# Minibinder variants against endoribonuclease YoeB

A lone phenylalanine, on a loop just ahead of a lysine-rich helix, marked the binding site on the bacterial endoribonuclease YoeB. Leucine and alanine side chains beside it formed a hydrophobic patch with a positively charged rim. All structures and binding outcomes described here were computed rather than measured.

Target sequence: MTWKIEFSRNTLKDAKKLKSAKLDGNLKELLNILKSNPYEPPYEKLSGNLKGYYSRRINIKHRLVYRVDDNNKTIKILSVWSHYE

Starting minibinder, 93 residues: NEELEEKRKRELESPLYNRVFEMISWGLGNVTPENAKKVADEFLKDFDKLSIFQAETILIFLEMTNIDGAKFPIELMRVLRPMIAEKKKAAAQ

The predicted pose of the binder on its target:
């Protein structure tokens, strides 16, 4: 069973930064996990202003932040850069 | 160079770039494999308005995120690569 992935404007803006930081491979690995099962551990559930969102580490500094839409089997990527902490 | 970095930030926040993002995002969710080439060809006129930096950022995004090898992103990259090459050639003159 495969989930659809939608990307935010933030992801597009940060694409060259991710490539320059050599994190594109890490992102691809996480996207493959999410496509297969967005609930596969490890992940963190966020609180506060980001309640309902999930986080996974890309590396020590950066996190993939996303929301899961079970009804449409879609994962909505909010951010791939650490500005949300 | 701080001036160059500030210019690049402005380019990634421009209304044109934001509209192109919305078009791509819509296409990723809606364009079928059968229509992928046609829709990508139609995006060329909007892509042609982009700066080299904007277009390269989109190309890198598509290369990074098309983990399934889906046809529409492939067709978008097919349109983007020669356009970027032409823009770089023109800029070198």
């Amino acid at each position: 069973m495969t989930w659809k992935i939608e990307f935010s404007r933030n992801t597009l803006k940060d694409a060259k930064k991710l490539k320059s930081a050599k994190l594109d491979g890490n992102l691809k690995e996480l996207l493959n996990i999410l496509k297969s099962n967005p609930y596969e551990p490890p992940y963190e559930k966020l609180s506060g202003n980001l309640k309902g969102y999930y986080s996974r580490r890309i590396n020590i500094k950066h996190r993939l932040v996303y929301r899961v839409d079970d009804n449409n089997k879609t994962i909505k990527i909010l951010s791939v850069w650490s500005h949300y902490e | 160079n701080e001036e160059l970095e500030e210019k690049r930030k402005r380019e990634l926040e421009s209304p044109l770039y934001n509209r192109v993002f919305e078009m791509i995002s819509w296409g990723l969710g809606n364009v079928t494999p059968e229509n992928a080439k046609k829709v990508a060809d139609e995006f060329l006129k909007d892509f042609d308005k982009l700066s080299i930096f904007q277009a390269e950022t989109i190309l890198i995004f598509l290369e990074m995120t098309n983990i399934d090898g889906a046809k529409f992103p492939i067709e978008l990259m097919r349109v983007l690569r020669p356009m970027i090459a032409e823009k770089k050639k023109a800029a070198a003159q």

The binder met this site mainly through helices 2 and 4. Helix 2 faced target Ser8, Arg9 and Leu12, while helix 4 covered target Phe7, Ala15, Lys16 and their neighbours. Each trial mutated the reference, meaning the best binder design up to that point, and was compared with it.

Trial 1. With p.Ile60Thr, the design was expected to be a much weaker binder. Ile60, on binder helix 4, had rested against target Ala15, Lys16 and Lys19, whereas the threonine variant could not be placed reliably on the target. A hydroxyl group was probably a poor match for the alanine methyl and the hydrocarbon stems of the lysines. The starting design remained the reference.

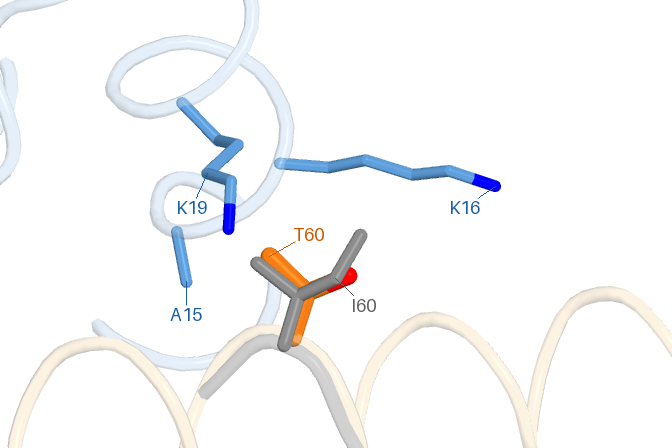
The p.Ile60Thr site, with the old side chain in gray, the new one in orange, and target Ala15, Lys16 and Lys19 in blue. Here and below, any dashes link polar atoms that lie close in one sampled model; the discussion ignores those that don't recur across predictions.

Trial 2. The p.Phe21Ala variant was expected to be a stronger binder and became the reference. On binder helix 2, the phenylalanine had touched target Ser8, Arg9 and Leu12, and alanine still reached the last two. That a single methyl group could do so suggested that the helix ran close to the target here, with too little room for a ring.

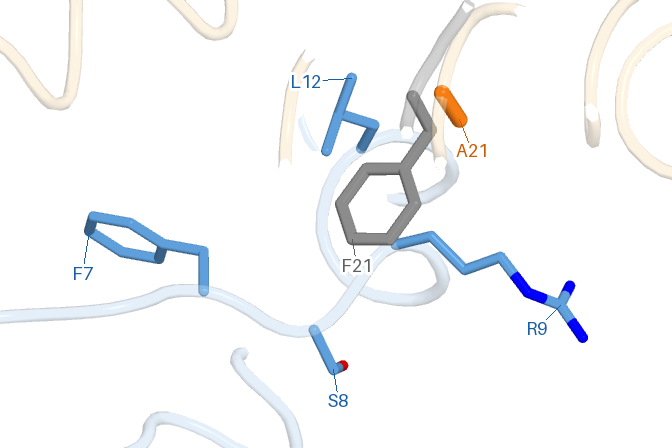
Mutation p.Phe21Ala beside target Phe7, Ser8, Arg9 and Leu12.

Trial 3. A much weaker binder was expected from p.Met64Arg, which was dropped. Met64 had extended from binder helix 4 among target Ala15, Leu18, Lys19, Asp24 and Leu27, and with arginine no dependable complex emerged. Despite the nearby aspartate, the likely cost was burying a positive charge in a largely hydrophobic pocket edged by lysine.

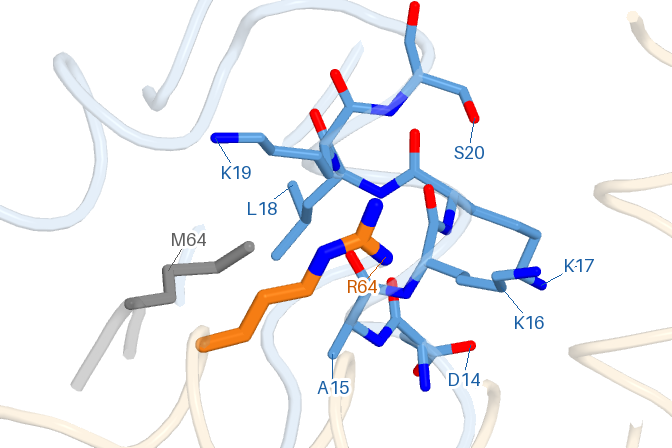
The p.Met64Arg variant laid onto the earlier design's pose, near target Ala15, Leu18 and Lys19.

Trial 4. The design carrying p.Leu12Phe was expected to be a weaker binder, so leucine stayed. At this position on binder helix 1, both side chains lay against target Lys13, so the ring found no new partner. Elsewhere, binder Glu22 lost its salt bridge to target Arg9. The extra bulk may have shifted the binder, though the contacts did not establish the cause.

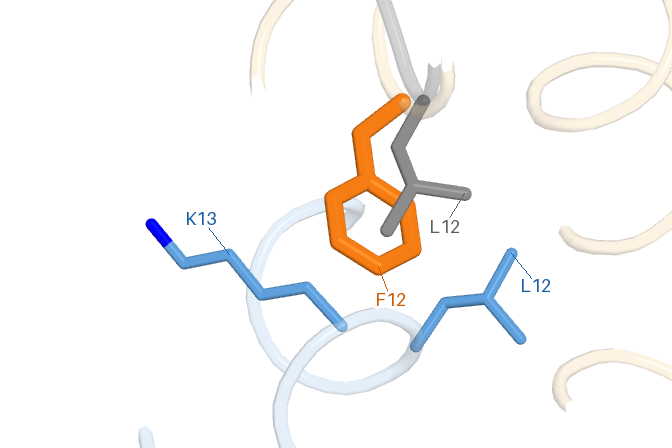
Mutation p.Leu12Phe near target Leu12 and Lys13, with the old binder laid onto the new pose.

Trial 5. The combination p.Asn18Gln/p.Phe61Val/p.Met64Trp was expected to give a far weaker binder and was set aside. Binder Asn18 had hydrogen-bonded to target Arg9, binder Phe61 had covered target Phe7, Thr11, Leu12 and Ala15, and binder Met64 had occupied the adjoining pocket. The variant's position on the target was uncertain. Valine may have left a gap and tryptophan may have crowded the pocket, but no single mutation could be blamed.

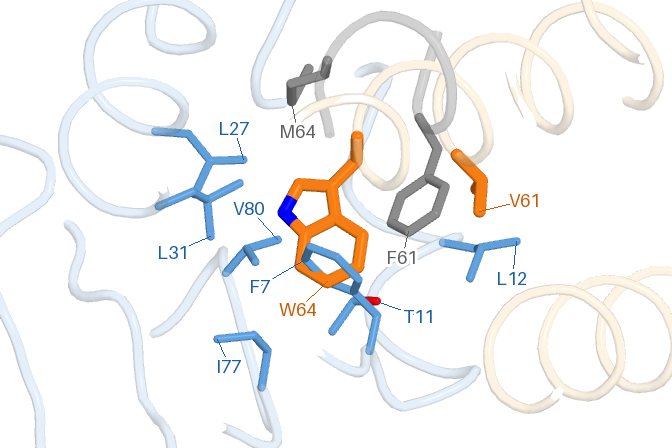
Mutations p.Phe61Val/p.Met64Trp laid onto the earlier design's pose, with target Phe7, Thr11, Leu12, Leu27 and Leu31.

Trial 6. After p.Leu12Lys/p.Tyr17Ala/p.Phe53His, the design was expected to be a much weaker binder, and the reference stood. Binder Leu12 and Phe53 had leaned on target Lys13 and Lys16, respectively, while binder Tyr17 had touched target Leu12 and hydrogen-bonded to its backbone. No reliable bound arrangement remained. Setting lysine against lysine and removing the tyrosine ring were both plausible costs, which this trial could not separate.

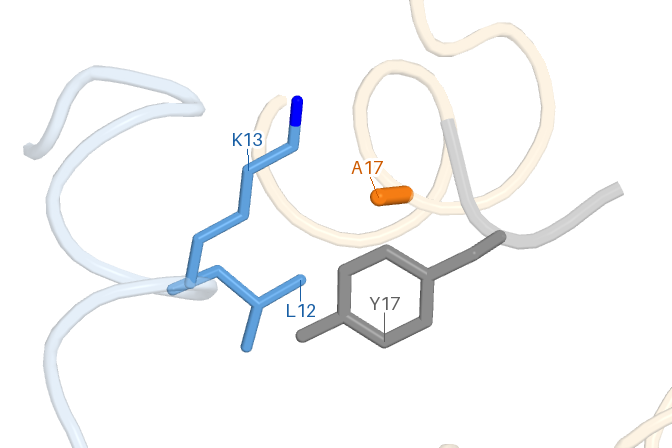
Mutation p.Tyr17Ala opposite target Leu12 and Lys13.

Trial 7. With p.Ser25Leu, the design was expected to be a much stronger binder, and it became the reference. The serine on binder helix 2 had made a hydrogen bond to the backbone of target Phe7. Leucine gave that up and nestled against target Phe7, Ser8, Arg9 and Leu12. Burying this broader surface probably outweighed a polar bond that water could also supply.

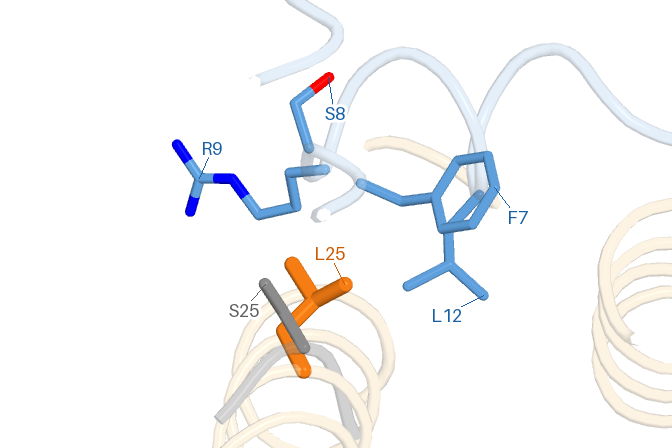
Mutation p.Ser25Leu among target Phe7, Ser8, Arg9 and Leu12.

Trial 8. The p.Glu22Asp/p.Ile58Val/p.Ile60Val variant was expected to be a stronger binder, and all three mutations were carried forward. Each removed one carbon. Binder Asp22 kept the salt bridge to target Arg9 without lying along it, Val58 lost a marginal contact with target Leu12, and Val60 retained target Ala15 and Lys19 but not Lys16. Binder Tyr17 gained packing against target Leu12, while binder Ala21 lost contact with target Arg9. The shorter side chains may have let the helices settle differently, but the contacts offered no clear explanation.

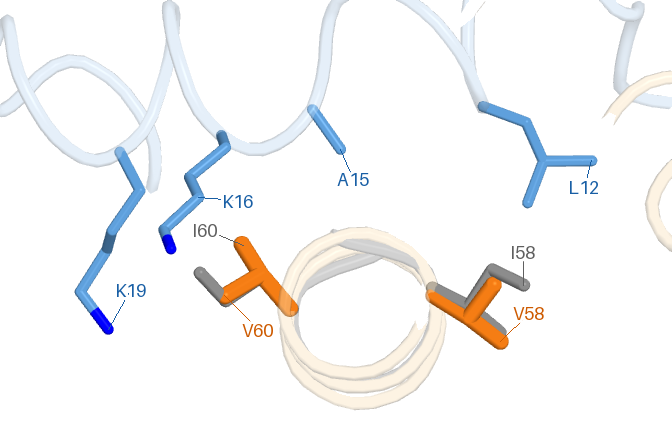
Mutations p.Ile58Val/p.Ile60Val with target Leu12, Ala15, Lys16 and Lys19.

Trial 9. A far weaker binder was expected from p.Asp22Tyr/p.Leu25Tyr/p.Thr65Tyr, and none of the three was kept. Binder Asp22 had paired with target Arg9, and binder Leu25 and Thr65 had both touched target Phe7. The tyrosine variant had no trustworthy placement. Large rings arriving from both helices may have overfilled the space around that phenylalanine.

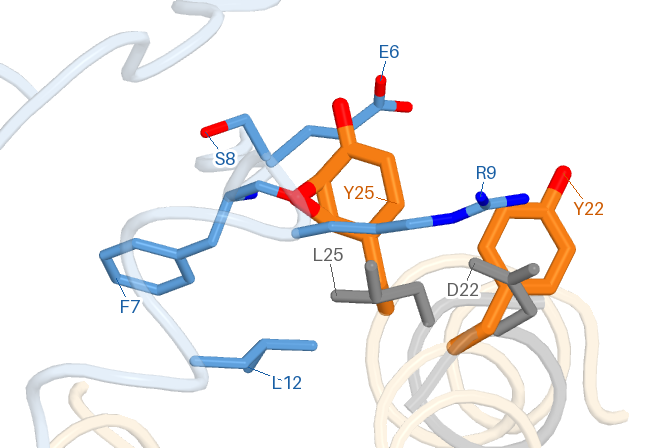
Mutations p.Asp22Tyr/p.Leu25Tyr near target Glu6, Phe7, Ser8, Arg9 and Leu12.

Trial 10. The design with p.Leu12Tyr/p.Phe53Arg/p.Phe61Met was expected to be a much weaker binder, leaving the reference unchanged. Binder Leu12 had contacted target Lys13, binder Phe53 had met target Lys16, and binder Phe61 had spanned target Phe7, Thr11 and Leu12. The new complex could not be modelled with confidence. Charge repulsion at position 53, loss of the flat ring at 61 and added bulk at 12 could each have contributed.

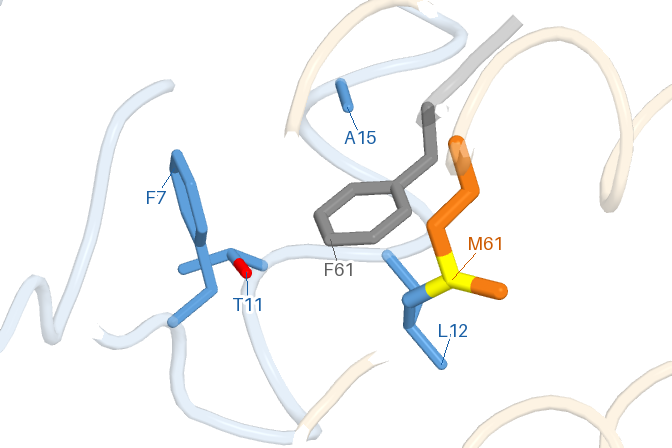
Mutation p.Phe61Met facing target Phe7, Thr11, Leu12 and Ala15.

Trial 11. The reversion p.Val60Ile was expected to bind about as well as the reference, which kept valine. Isoleucine reached target Lys16 in addition to Ala15 and Lys19, to no evident benefit. Since threonine is close to valine in size and shape, comparison with trial 1 suggested that hydrophobicity mattered more than length here, although the backgrounds differed.

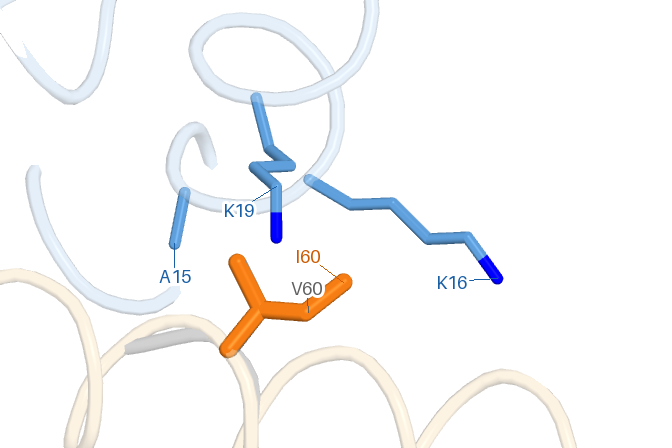
Mutation p.Val60Ile against target Ala15, Lys16 and Lys19.

Trial 12. A stronger binder was expected from p.Tyr17Phe, which entered the reference. Removing the hydroxyl cost this helix 2 residue its hydrogen bond to the backbone of target Leu12, but the ring now lay against both target Leu12 and Lys13. That lysine also gained hydrogen bonds with binder Asn18 and the backbone at binder Leu12, and binder Glu56 settled against target Lys16. The plain ring apparently allowed a closer fit across the neighbourhood.

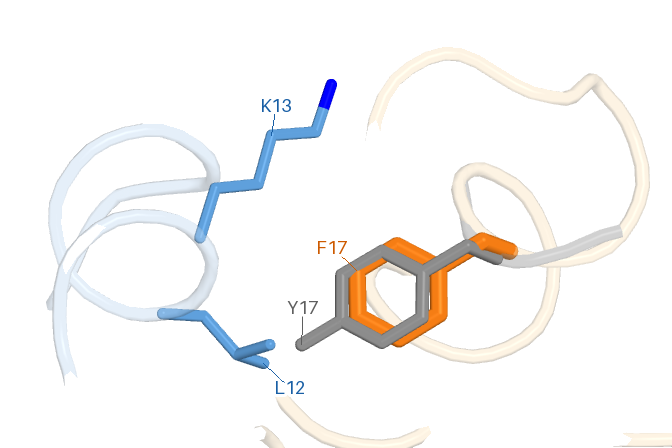
Mutation p.Tyr17Phe alongside target Leu12 and Lys13.

Trial 13. With p.Asp22Gln, predicted binding was essentially unchanged, and aspartate stayed. A hydrogen bond replaced the salt bridge to target Arg9, which now touched binder Ala21 instead of binder Asn18. Binder Phe17 also lost contact with target Lys13. The negative charge seemed to add little, perhaps because water screened the pair.

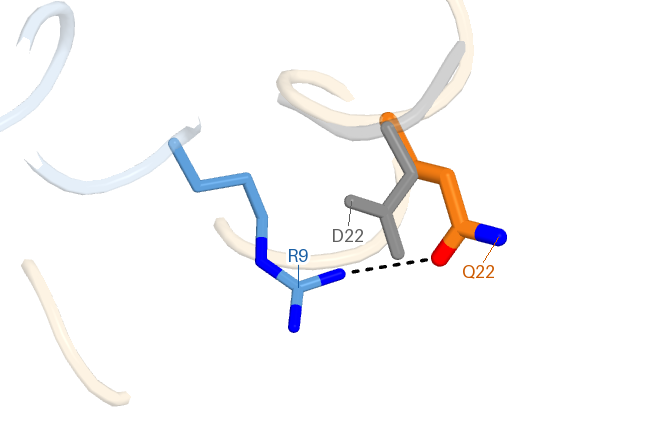
Mutation p.Asp22Gln next to target Arg9.

Trial 14. The p.Leu28Lys variant was expected to be a weaker binder and was not retained. The leucine on binder helix 2 had made no consistent target contact, whereas lysine reached target Phe7. Meanwhile, target Leu12 lost binder Leu25 and met binder Ile24 instead. A charge beside the hydrophobic patch may have disturbed its packing, or the leucine may have supported the binder's own fold.

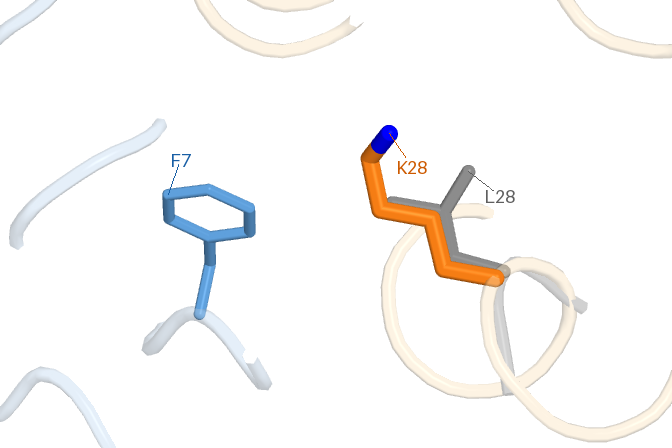
Mutation p.Leu28Lys near target Phe7.

Trial 15. The design carrying p.Met64Ile was expected to be a comparable binder, and methionine remained. Isoleucine kept target Ala15, Leu18 and Asp24 but not Lys19 or Leu27, and binder Ala21 lost contact with target Leu12. Set against the arginine of trial 3, this suggested that the pocket needed a hydrophobic occupant but not methionine's full reach.

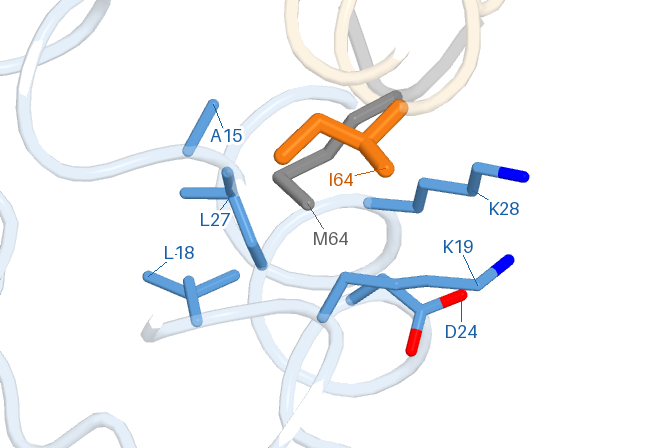
Mutation p.Met64Ile with target Ala15, Leu18, Lys19, Asp24, Leu27 and Lys28.

Trial 16. The charge reversal p.Asp22Arg was expected to leave binding about the same, so the reference held. The salt bridge vanished, and the new arginine lay against target Arg9 despite their like charges. Binder Ala21 traded target Leu12 for target Arg9, which binder Asn18 no longer touched. Arginines can stack, which may have offset some repulsion, but the simpler inference was that charge mattered little here.

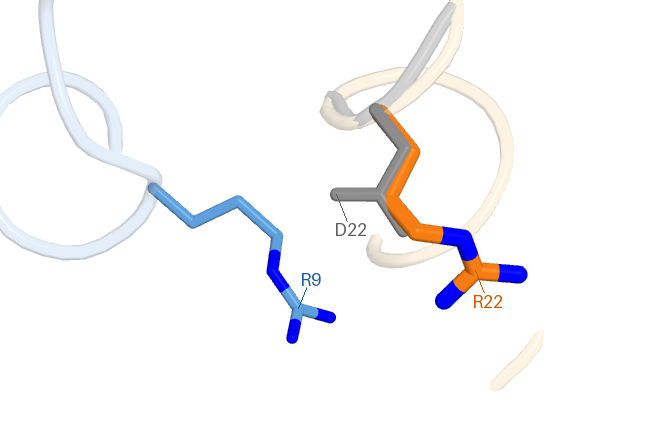
Mutation p.Asp22Arg beside target Arg9.

Trial 17. Neither a stronger nor a weaker binder was expected from p.Phe53His, and phenylalanine was kept. On binder helix 4, histidine preserved the ring contact with target Lys16 and added a hydrogen bond to it. Either ring seemed adequate, which pointed to the other two mutations as the likelier causes of the loss in trial 6.

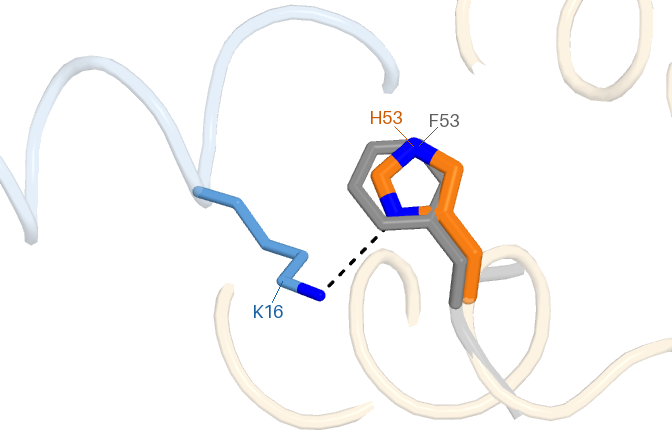
Mutation p.Phe53His against target Lys16.

The best design overall came from trial 12 and carried p.Tyr17Phe/p.Phe21Ala/p.Glu22Asp/p.Ser25Leu/p.Ile58Val/p.Ile60Val. It was expected to be a much stronger binder than the start, and its interface was modelled with confidence.

Final sequence: NEELEEKRKRELESPLFNRVADMILWGLGNVTPENAKKVADEFLKDFDKLSIFQAETVLVFLEMTNIDGAKFPIELMRVLRPMIAEKKKAAAQ

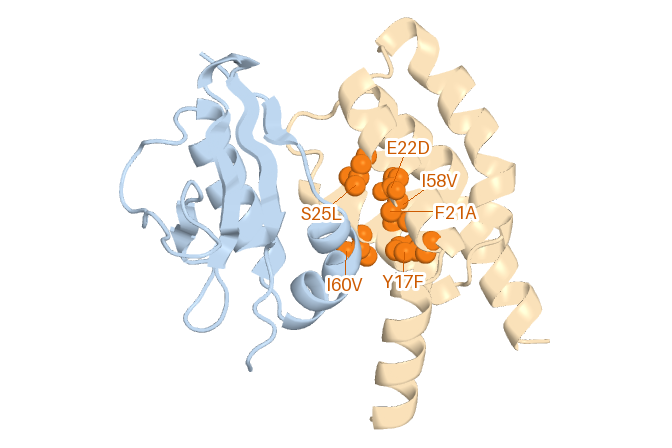
The whole final complex, with the target in pale blue, the binder in pale orange and the side chains that differ from the start as orange spheres.

Against YoeB, the predictions favored closely fitted hydrophobic side chains over target Phe7, Leu12, Ala15 and Leu18. On binder helix 2, that meant phenylalanine at 17, a small residue at 21 and, above all, leucine at 25. On helix 4, it meant valine or isoleucine at 60 and methionine or isoleucine at 64. Binder Phe61 sat centrally, though it was only ever replaced alongside other mutations. Around the rim, binder Glu13, Asp22, Glu56 and Asp68 paired with target Lys13, Arg9, Lys16 and Lys35, respectively. Of these binder positions only 22 was varied, and it tolerated neutral and positive residues, much as 53 accepted either phenylalanine or histidine. The predictions disfavored a polar residue at binder position 60, positive charge at 28 or 64, phenylalanine at 12 or 21, and several large rings introduced together around target Phe7.